Swapping side chains in a nanobody against LolA

The surface this nanobody covers is a stretch of beta sheet and its adjoining loops on LolA, the outer membrane lipoprotein carrier protein from Spirochaetota. Valines and threonines lie among charged side chains there, and some of the backbone is open to hydrogen bonding. All structures and binding effects described here are predicted by computation, and none is an experimental result.

Target sequence: MKISRKAAFLQIILLIIMMLNSDASAFRFDFTTVSDIVDNIKKRFSKIDSYQANFTIVSEKMGKTKQQTGIIRYKADNKLSIEFTQPYGQKIVSNGRMMWIYIPSMNVVAEQDLNPDSGIFSPGTKSGLNWLFSKYHYRFDSKDQPAAQEDGTKEYTLFLKQKESRRGFRKLKLWVTEKYFIVRARGETTSGKTIDITFSNLKIDAGLSNSMFKFDIPARARVIKNPMIAEE

Starting nanobody: QVKLQESGGGLVQPGESLTLSCAVSVRTFRITLIGWYRQAPGKQREMVASIYDDGLAVYLDSVKGRFTVSRDNTKNTVKLQMNSLKPEDTAIYYCNAILRSRYVSDTYWGQGTQVTVSS

Predicted starting complex, target first:
């Protein structure tokens, strides 16, 4: 059903936006709790003006695997641009008040109002991150944290489990650097789809122009308004 | 300096096999995701097979069942076993990796190795 695919895209947007929500000092903590890590992730996000990164998304459902790639750009307040290189031409753009999801293969644009009356949380803001951690139980994925890797790097791995069975990701795993950047996330949706996203080539405060966050709806595209509210 | 070095390309007949290998020059970086892309003349580059550090492998649908990606962390290499090769598999094959150090996550490409399956 097309509505379930829109929900899956919106969950990918949420996961990507959570990568923006890293804000932390570079201090070393020998006895860091999971709550400290979450707080530091939130703090790092609050200080980021803009960023750009490459992403790779691998998804799997019923044995069928799909890979998507692209560039994500963020600018405060709440501007978001996701440009897919695979599938080519797919875009997700927010100017802070509206969000557009363009699927050129279907010639469809989803147009989502982001104001407070829409009932949609504000991705790319501190409140969106607070919402996530309010809806999930979270813990370290294992007792040995931060985990030392063979190459000498250290990272935290967080496991998130949905408090109440609703739409979205039932379970999430987050890979978090010592600087509190989320560099990888793996989720399992309530529909049984697994999604793994990896970020690379991260550039923070890159001076992105506002024109990168504009979207002109193609003249012949079918427009679906506020599809996230239609879920009930 | 990070370098990805491909080897194992060549000219083969349809139905034959090849093994591609990619060596990563540095050991201070964690390999998060490493794999193979290919580009045929006039086509866009496409992912063929990739493998995560936890062993999860992903494949292009048209090569699934014929190609196997594997990694050897002790040798810091990734291999692509290509069986039942077809003329449409003809392309330049590139190694691609996402490498992490303590504070950096970057993408790296090899120079490519030609695979030609004669028609």
């Amino acid at each position: 059903m097309k509505i379930s695919r829109k929900a899956a895209f919106l969950q990918i947007i949420l996961l990507i936006i959570m990568m923006l929500n890293s804000d932390a000092s570079a201090f070393r903590f020998d006895f860091t709790t999971v709550s400290d890590i979450v707080d530091n992730i939130k703090k790092r996000f609050s200080k980021i003006d803009s960023y750009q990164a490459n992403f790779t998304i691998v998804s799997e459902k019923m044995g069928k695997t799909k890979q998507q790639t692209g560039i994500i750009r963020y600018k405060a307040d709440n501007k978001l641009s996701i440009e897919f290189t695979q599938p080519y031409g797919q875009k997700i753009v927010s100017n802070g008040r509206m969000m557009w999801i363009y699927i050129p293969s279907m010639n469809v644009v989803a147009e989502q109002d982001l104001n407070p009356d829409s009932g949609i949380f504000s991705p790319g803001t501190k409140s969106g991150l607070n919402w996530l951690f309010s809806k999930y139980h979270y813990r370290f994925d294992s007792k040995d944290q931060p985990a030392a890797q063979e190459d000498g790097t250290k990272e935290y791995t967080l496991f998130l489990k949905q408090k109440e069975s609703r739409r979205g990701f039932r379970k999430l795993k987050l890979w978090v650097t010592e600087k509190y950047f989320i560099v990888r996330a793996r989720g399992e949706t309530t529909s049984g789809k697994t999604i793994d996203i990896t970020f690379s080539n991260l550039k923070i405060d890159a001076g992105l122009s506002n024109s990168m966050f504009k979207f002109d709806i193609p003249a012949r595209a079918r427009v679906i308004k506020n599809p996230m509210i239609a879920e009930e | 300096q990070v370098k990805l070095q491909e080897s194992g390309g060549g000219l083969v007949q349809p139905g034959e096999s090849l093994t591609l290998s990619c060596a990563v020059s540095v050991r201070t970086f964690r390999i998060t995701l490493i794999g193979w892309y290919r580009q045929a003349p006039g086509k866009q580059r496409e992912m063929v097979a990739s493998i995560y550090d936890d062993g999860l492998a992903v494949y292009l649908d048209s090569v699934k069942g014929r190609f196997t990606v594997s990694r050897d962390n002790t040798k810091n290499t990734v291999k692509l076993q290509m069986n039942s090769l077809k003329p449409e598999d003809t392309a330049i094959y590139y190694c691609n990796a996402i490498l992490r150090s303590r504070y950096v996550s970057d993408t790296y490409w090899g120079q490519g190795t030609q695979v030609t399956v004669s028609s």

Residues are numbered sequentially along each chain, without an antibody numbering scheme. Each trial alters the working design, the best so far.

The first trial swaps the binder's Arg100 to His, in CDR3, and scores below the starting design. The arginine forms a salt bridge with the target's Glu155, whereas the variant cannot be placed reliably. Histidine is shorter and mostly neutral, so it is probably a poor partner for this carboxylate.

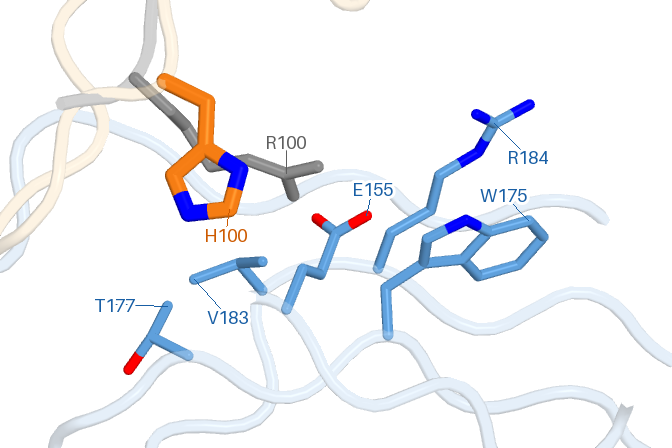
Arg100 to His, with the old side chain gray, the new one orange, and target residues including Glu155 and Trp175 blue. The close-ups each come from a single predicted structure, whose polar contacts are dashed; only those that persist from model to model count as bonds in the text.

Two CDR3 swaps, Ile98 to Tyr and Ser105 to Val, together also score below the starting design. Ile98 rests against the target's Thr198, while Ser105 hydrogen bonds to the target backbone at Phe199 and Asn201. The variant's position is uncertain. The bulky ring or the loss of the serine could be responsible, and neither swap is kept.

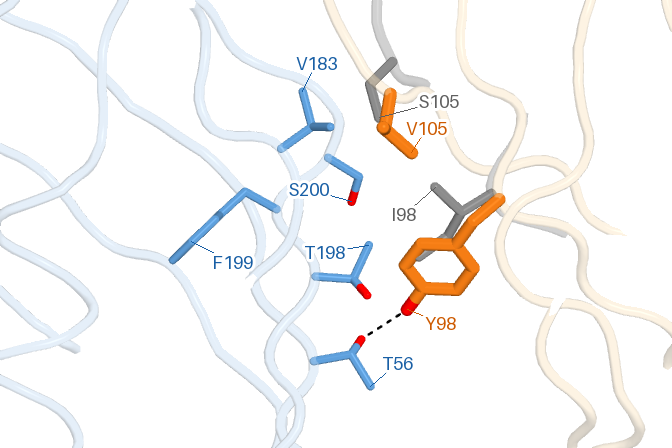
Ile98 to Tyr and Ser105 to Val, with target Thr198, Phe199 and Ser200.

Phe29 to Ala, in CDR1, scores above the starting design. The phenylalanine only grazes the target's Asp151, and alanine makes no lasting contact. Elsewhere, the binder's Tyr103 gains a backbone hydrogen bond to target Thr177 and packing against Phe181, while Ser105 loses its bond to target Phe199. Removing a little-used ring may let the nanobody settle differently. This variant becomes the working design.

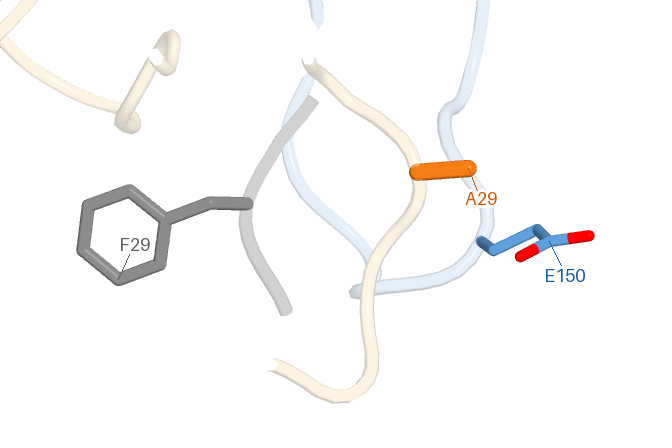
Phe29 to Ala near target Glu150, with the old binder laid onto the new pose.

With Arg30 to His, also in CDR1, the nanobody scores below the working design. Arg30 lies against the target's Gln149, hydrogen bonds to it and forms a salt bridge with Glu155. Histidine merely brushes target Asp151 and Thr153, which suggests it lacks the reach and charge that suit this acidic patch.

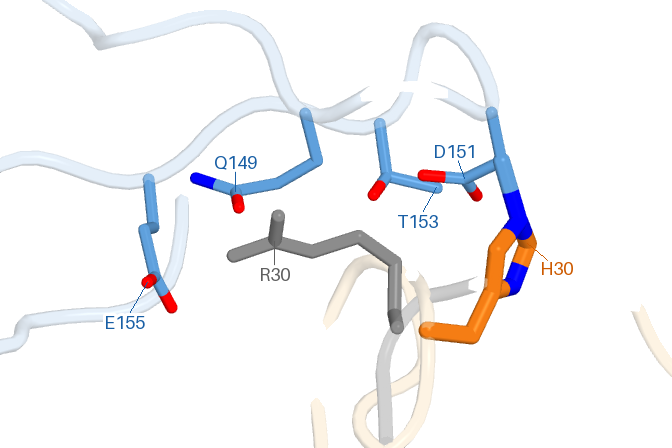
Arg30 to His, with target Gln149, Asp151, Thr153 and Glu155.

Ser105 to Thr, tried alone, scores below the working design. The serine sits against the target's Ser200 and pairs backbone to backbone with Asn201, but the threonine variant has no dependable placement. Threonine keeps a hydroxyl and adds a methyl group, so a branch this close to the backbone may crowd the pairing.

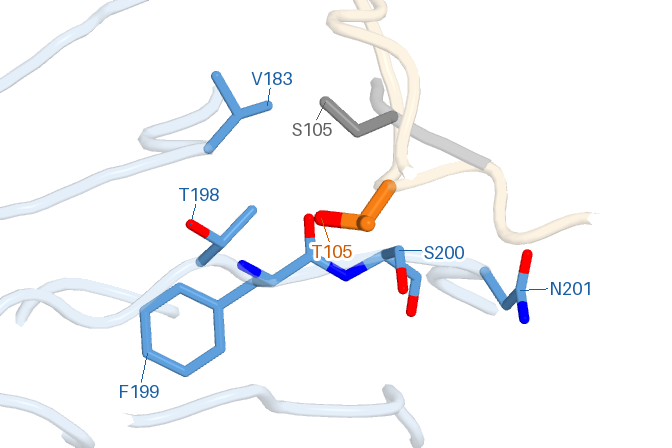
Ser105 to Thr laid onto the earlier design's pose, with target Phe199, Ser200 and Asn201.

The next swap, Arg30 to Gly, scores below the working design. The arginine's contacts with target Gln149 and Glu155 give way to a faint touch on Glu150. The binder's Ala29 now packs against that glutamate, but its Arg102 loses a salt bridge to target Glu178. As with histidine, the loss of a long, positive side chain is a likely cause.

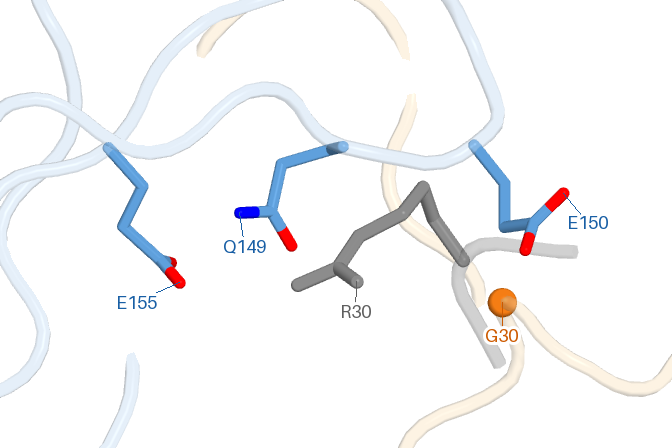
Arg30 to Gly, with target Gln149, Glu150 and Glu155.

Combining Ser105 to Thr with Asp106 to Gly gives a variant that scores far below the working design. Ser105 is closely engaged with target Ser200 and Asn201, which Asp106 only skims, and after the swaps the binding geometry is uncertain. Threonine is already unfavorable alone, and glycine may add to the cost by loosening the neighboring backbone.

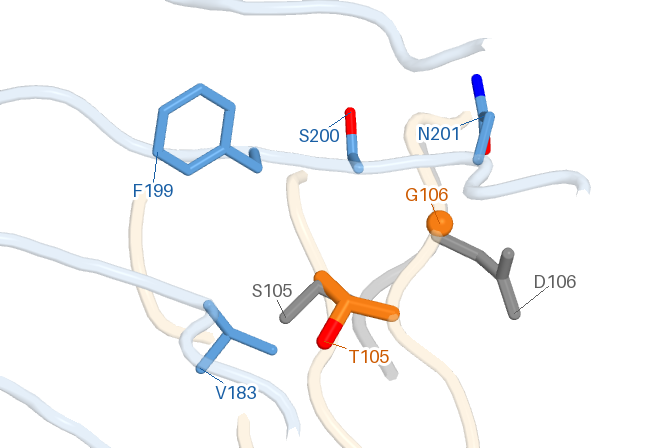
Ser105 to Thr and Asp106 to Gly laid onto the earlier design's pose, with target Ser200 and Asn201.

Ser101 to Gly and Asp106 to Asn, made together in CDR3, score far above the working design. The contacts do not explain this. Position 101 has no stable target contact before or after, and position 106 still only skims target Ser200 and Asn201. Glycine might ease a turn, or removing a negative charge might help, but the effects cannot be separated. Both swaps join Ala29 in the working design.

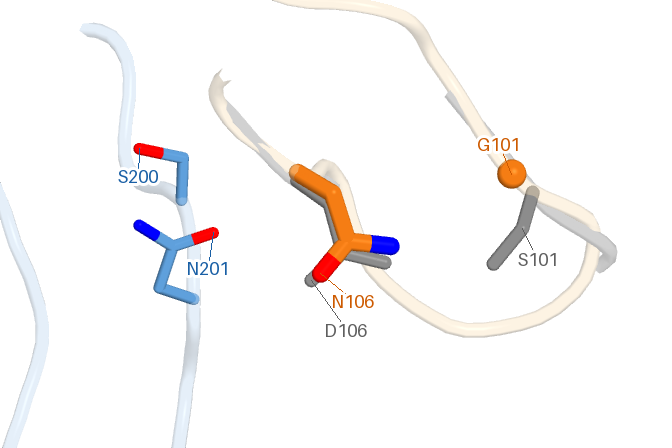
Ser101 to Gly and Asp106 to Asn, with target Ser200 and Asn201.

Tyr103 to Arg scores about level with the working design and is not kept. Either residue makes a backbone hydrogen bond to the target's Thr177 and lies against Lys179, with arginine also reaching Phe181. A backbone bond needs no particular side chain, which may explain the tolerance.

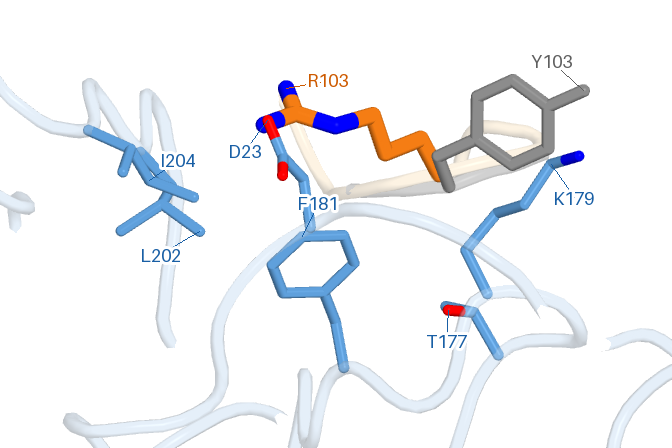
Tyr103 to Arg, with target Thr177, Lys179 and Phe181.

Pairing Thr32 to Ile with Ser105 to Asn also leaves the design about level. Isoleucine keeps the contact with the target's Arg184 and adds Thr198. Asparagine preserves the pairing with target Asn201 and hydrogen bonds to the backbone of Val183 and Phe199. The binder's Arg27 gains a salt bridge to target Glu150, but Arg30 loses its hold on Gln149 and Glu155. Gains and losses may cancel, and the working design stands.

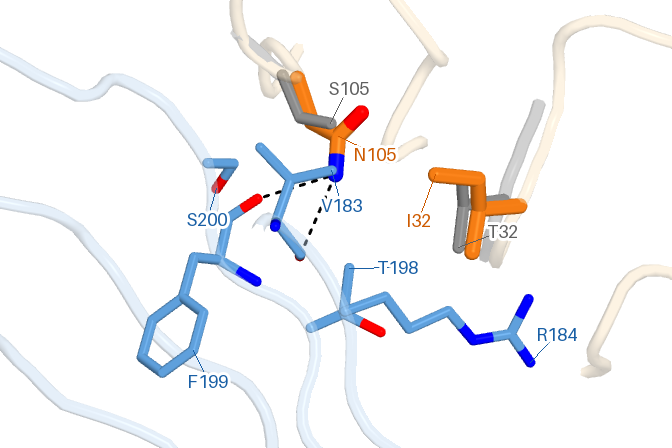
Thr32 to Ile and Ser105 to Asn, with target Val183, Arg184, Thr198 and Phe199.

A variant carrying Tyr52 to Phe in CDR2 and Val104 to Leu in CDR3 scores below the working design. Position 52 still meets target Val58, Arg184 and Asp196, and position 104 still meets Phe181 and Leu202. The binder's Ser50 even gains a hydrogen bond to target Gln67. The contacts thus offer no clear cause, and either the missing hydroxyl or the larger leucine could matter.

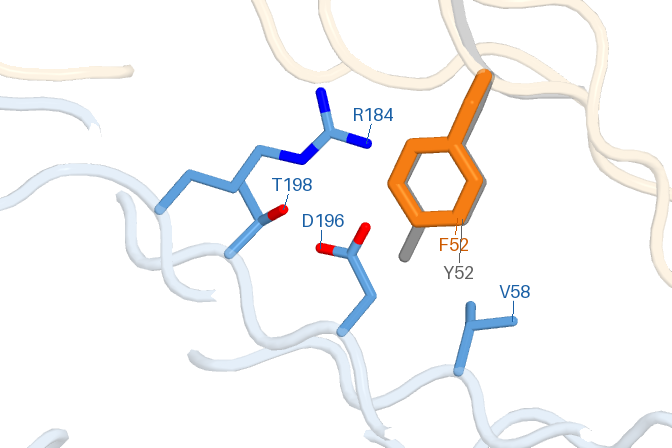
Tyr52 to Phe, with target Val58, Arg184 and Asp196.

Tyr103 to Leu with Ser105 to Met scores far below the working design. Both positions retain their contacts, and methionine adds one with target Val183. The binder's Arg30 loses target Gln149 and Glu155, but that also happens in the level-scoring Ile32 and Asn105 variant, so it cannot by itself explain so large a drop. Methionine may fit poorly, although neither swap is isolated.

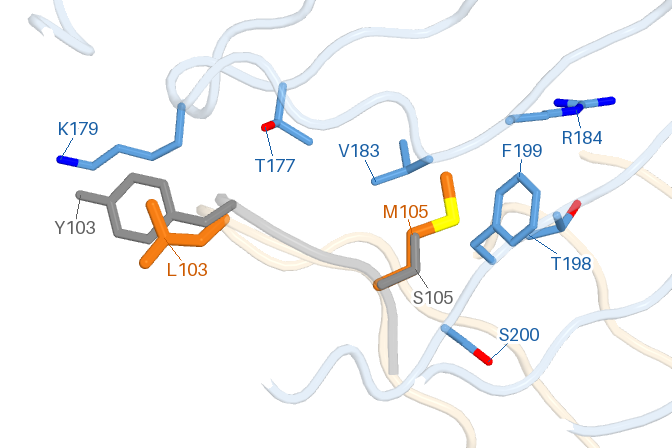
Tyr103 to Leu and Ser105 to Met, with target Thr177, Lys179, Val183 and Ser200.

On its own, Tyr52 to Leu scores above the working design. Leucine stays against the target's Val58 and Asp196 and gives up Arg184. Nearby, the binder's Thr32 and Leu33 gain packing against target Thr198 and Val58 respectively, and its Ser50 bonds to target Gln67. Some other contacts go, including framework contacts with target Gln86 and Tyr88. A smaller hydrophobic side chain plausibly lets CDR1 sit closer to the sheet. Leu52 is carried forward.

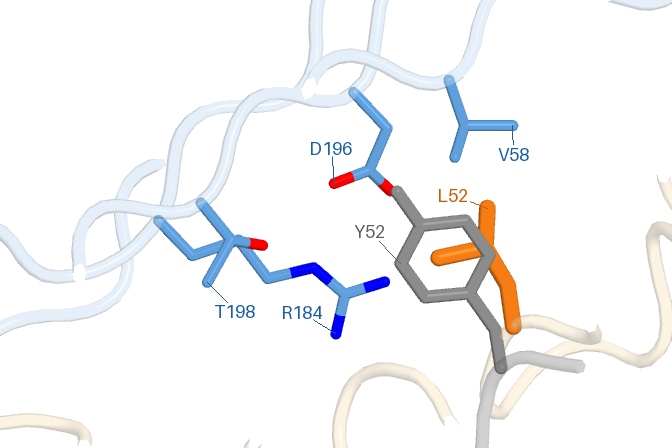
Tyr52 to Leu, with target Val58, Arg184, Asp196 and Thr198.

After Tyr103 to Glu, the nanobody scores much the same as the working design, so tyrosine stays. The backbone bond to target Thr177 and the packing against Lys179 persist, while the binder's Arg100 loses contact with target Val183. Glutamate forms no salt bridge with the lysine. Since arginine is tolerated too, charge seems to matter little at position 103.

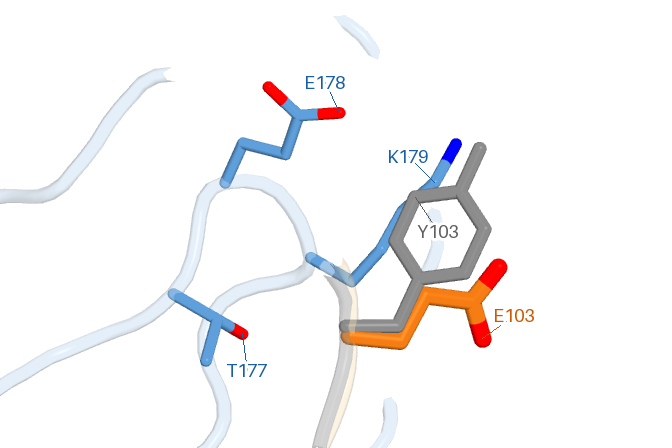
Tyr103 to Glu, with target Thr177, Glu178 and Lys179.

Thr107 to Gln, in CDR3, scores on a par with the working design and is not adopted. Threonine's side chain hydrogen bonds to target Ser200 and Asn201, whereas glutamine keeps only the backbone bond to Asn201. The side-chain bonds may add little, perhaps because water can replace them.

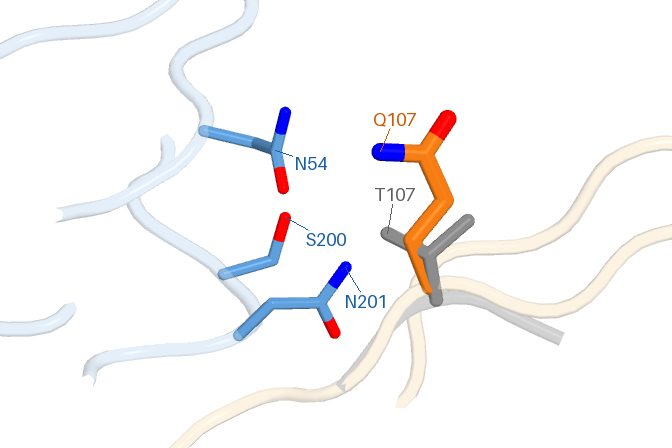
Thr107 to Gln, with target Asn54, Ser200 and Asn201.

The best design overall carries Phe29 to Ala, Tyr52 to Leu, Ser101 to Gly and Asp106 to Asn. It scores far above the start, and its interface is predicted with confidence.

Final nanobody: QVKLQESGGGLVQPGESLTLSCAVSVRTARITLIGWYRQAPGKQREMVASILDDGLAVYLDSVKGRFTVSRDNTKNTVKLQMNSLKPEDTAIYYCNAILRGRYVSNTYWGQGTQVTVSS

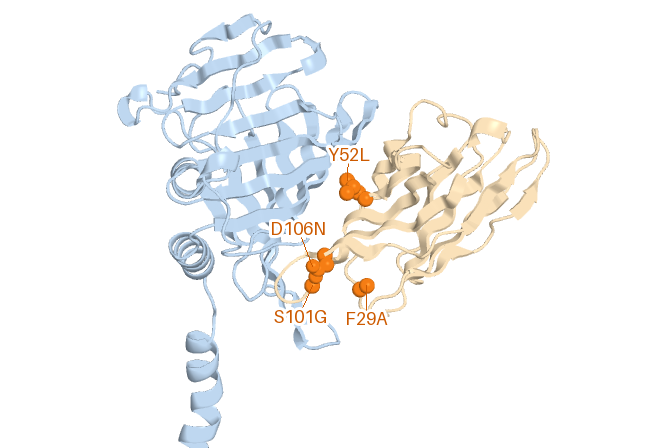
The final complex, with the target pale blue, the binder pale orange, and side chains that differ from the start as orange spheres.

Against this surface, the predictions favor complementary charges around compact hydrophobic contacts. Binder positions 30 and 100 do best as arginines reaching the target's Glu155. Binder Asp53 and Asp54 face the target's Arg184 and Arg186, and binder Arg102 pairs with Glu178, although these three positions are never varied. Leucine is preferred to tyrosine at 52, over target Val58, while binder Leu33, Ile98 and Val104 supply further packing.

The predictions also favor a CDR3 that makes backbone bonds to target Thr177 and Asn201, with a small, unbranched polar residue at 105 and the combination of Gly101 and Asn106. Alanine suits position 29, position 103 accepts either charge, and 107 accepts glutamine. They disfavor shortening Arg30 or Arg100 and placing threonine at 105, and, less certainly because those swaps come only in pairs, valine or methionine at 105 and glycine at 106.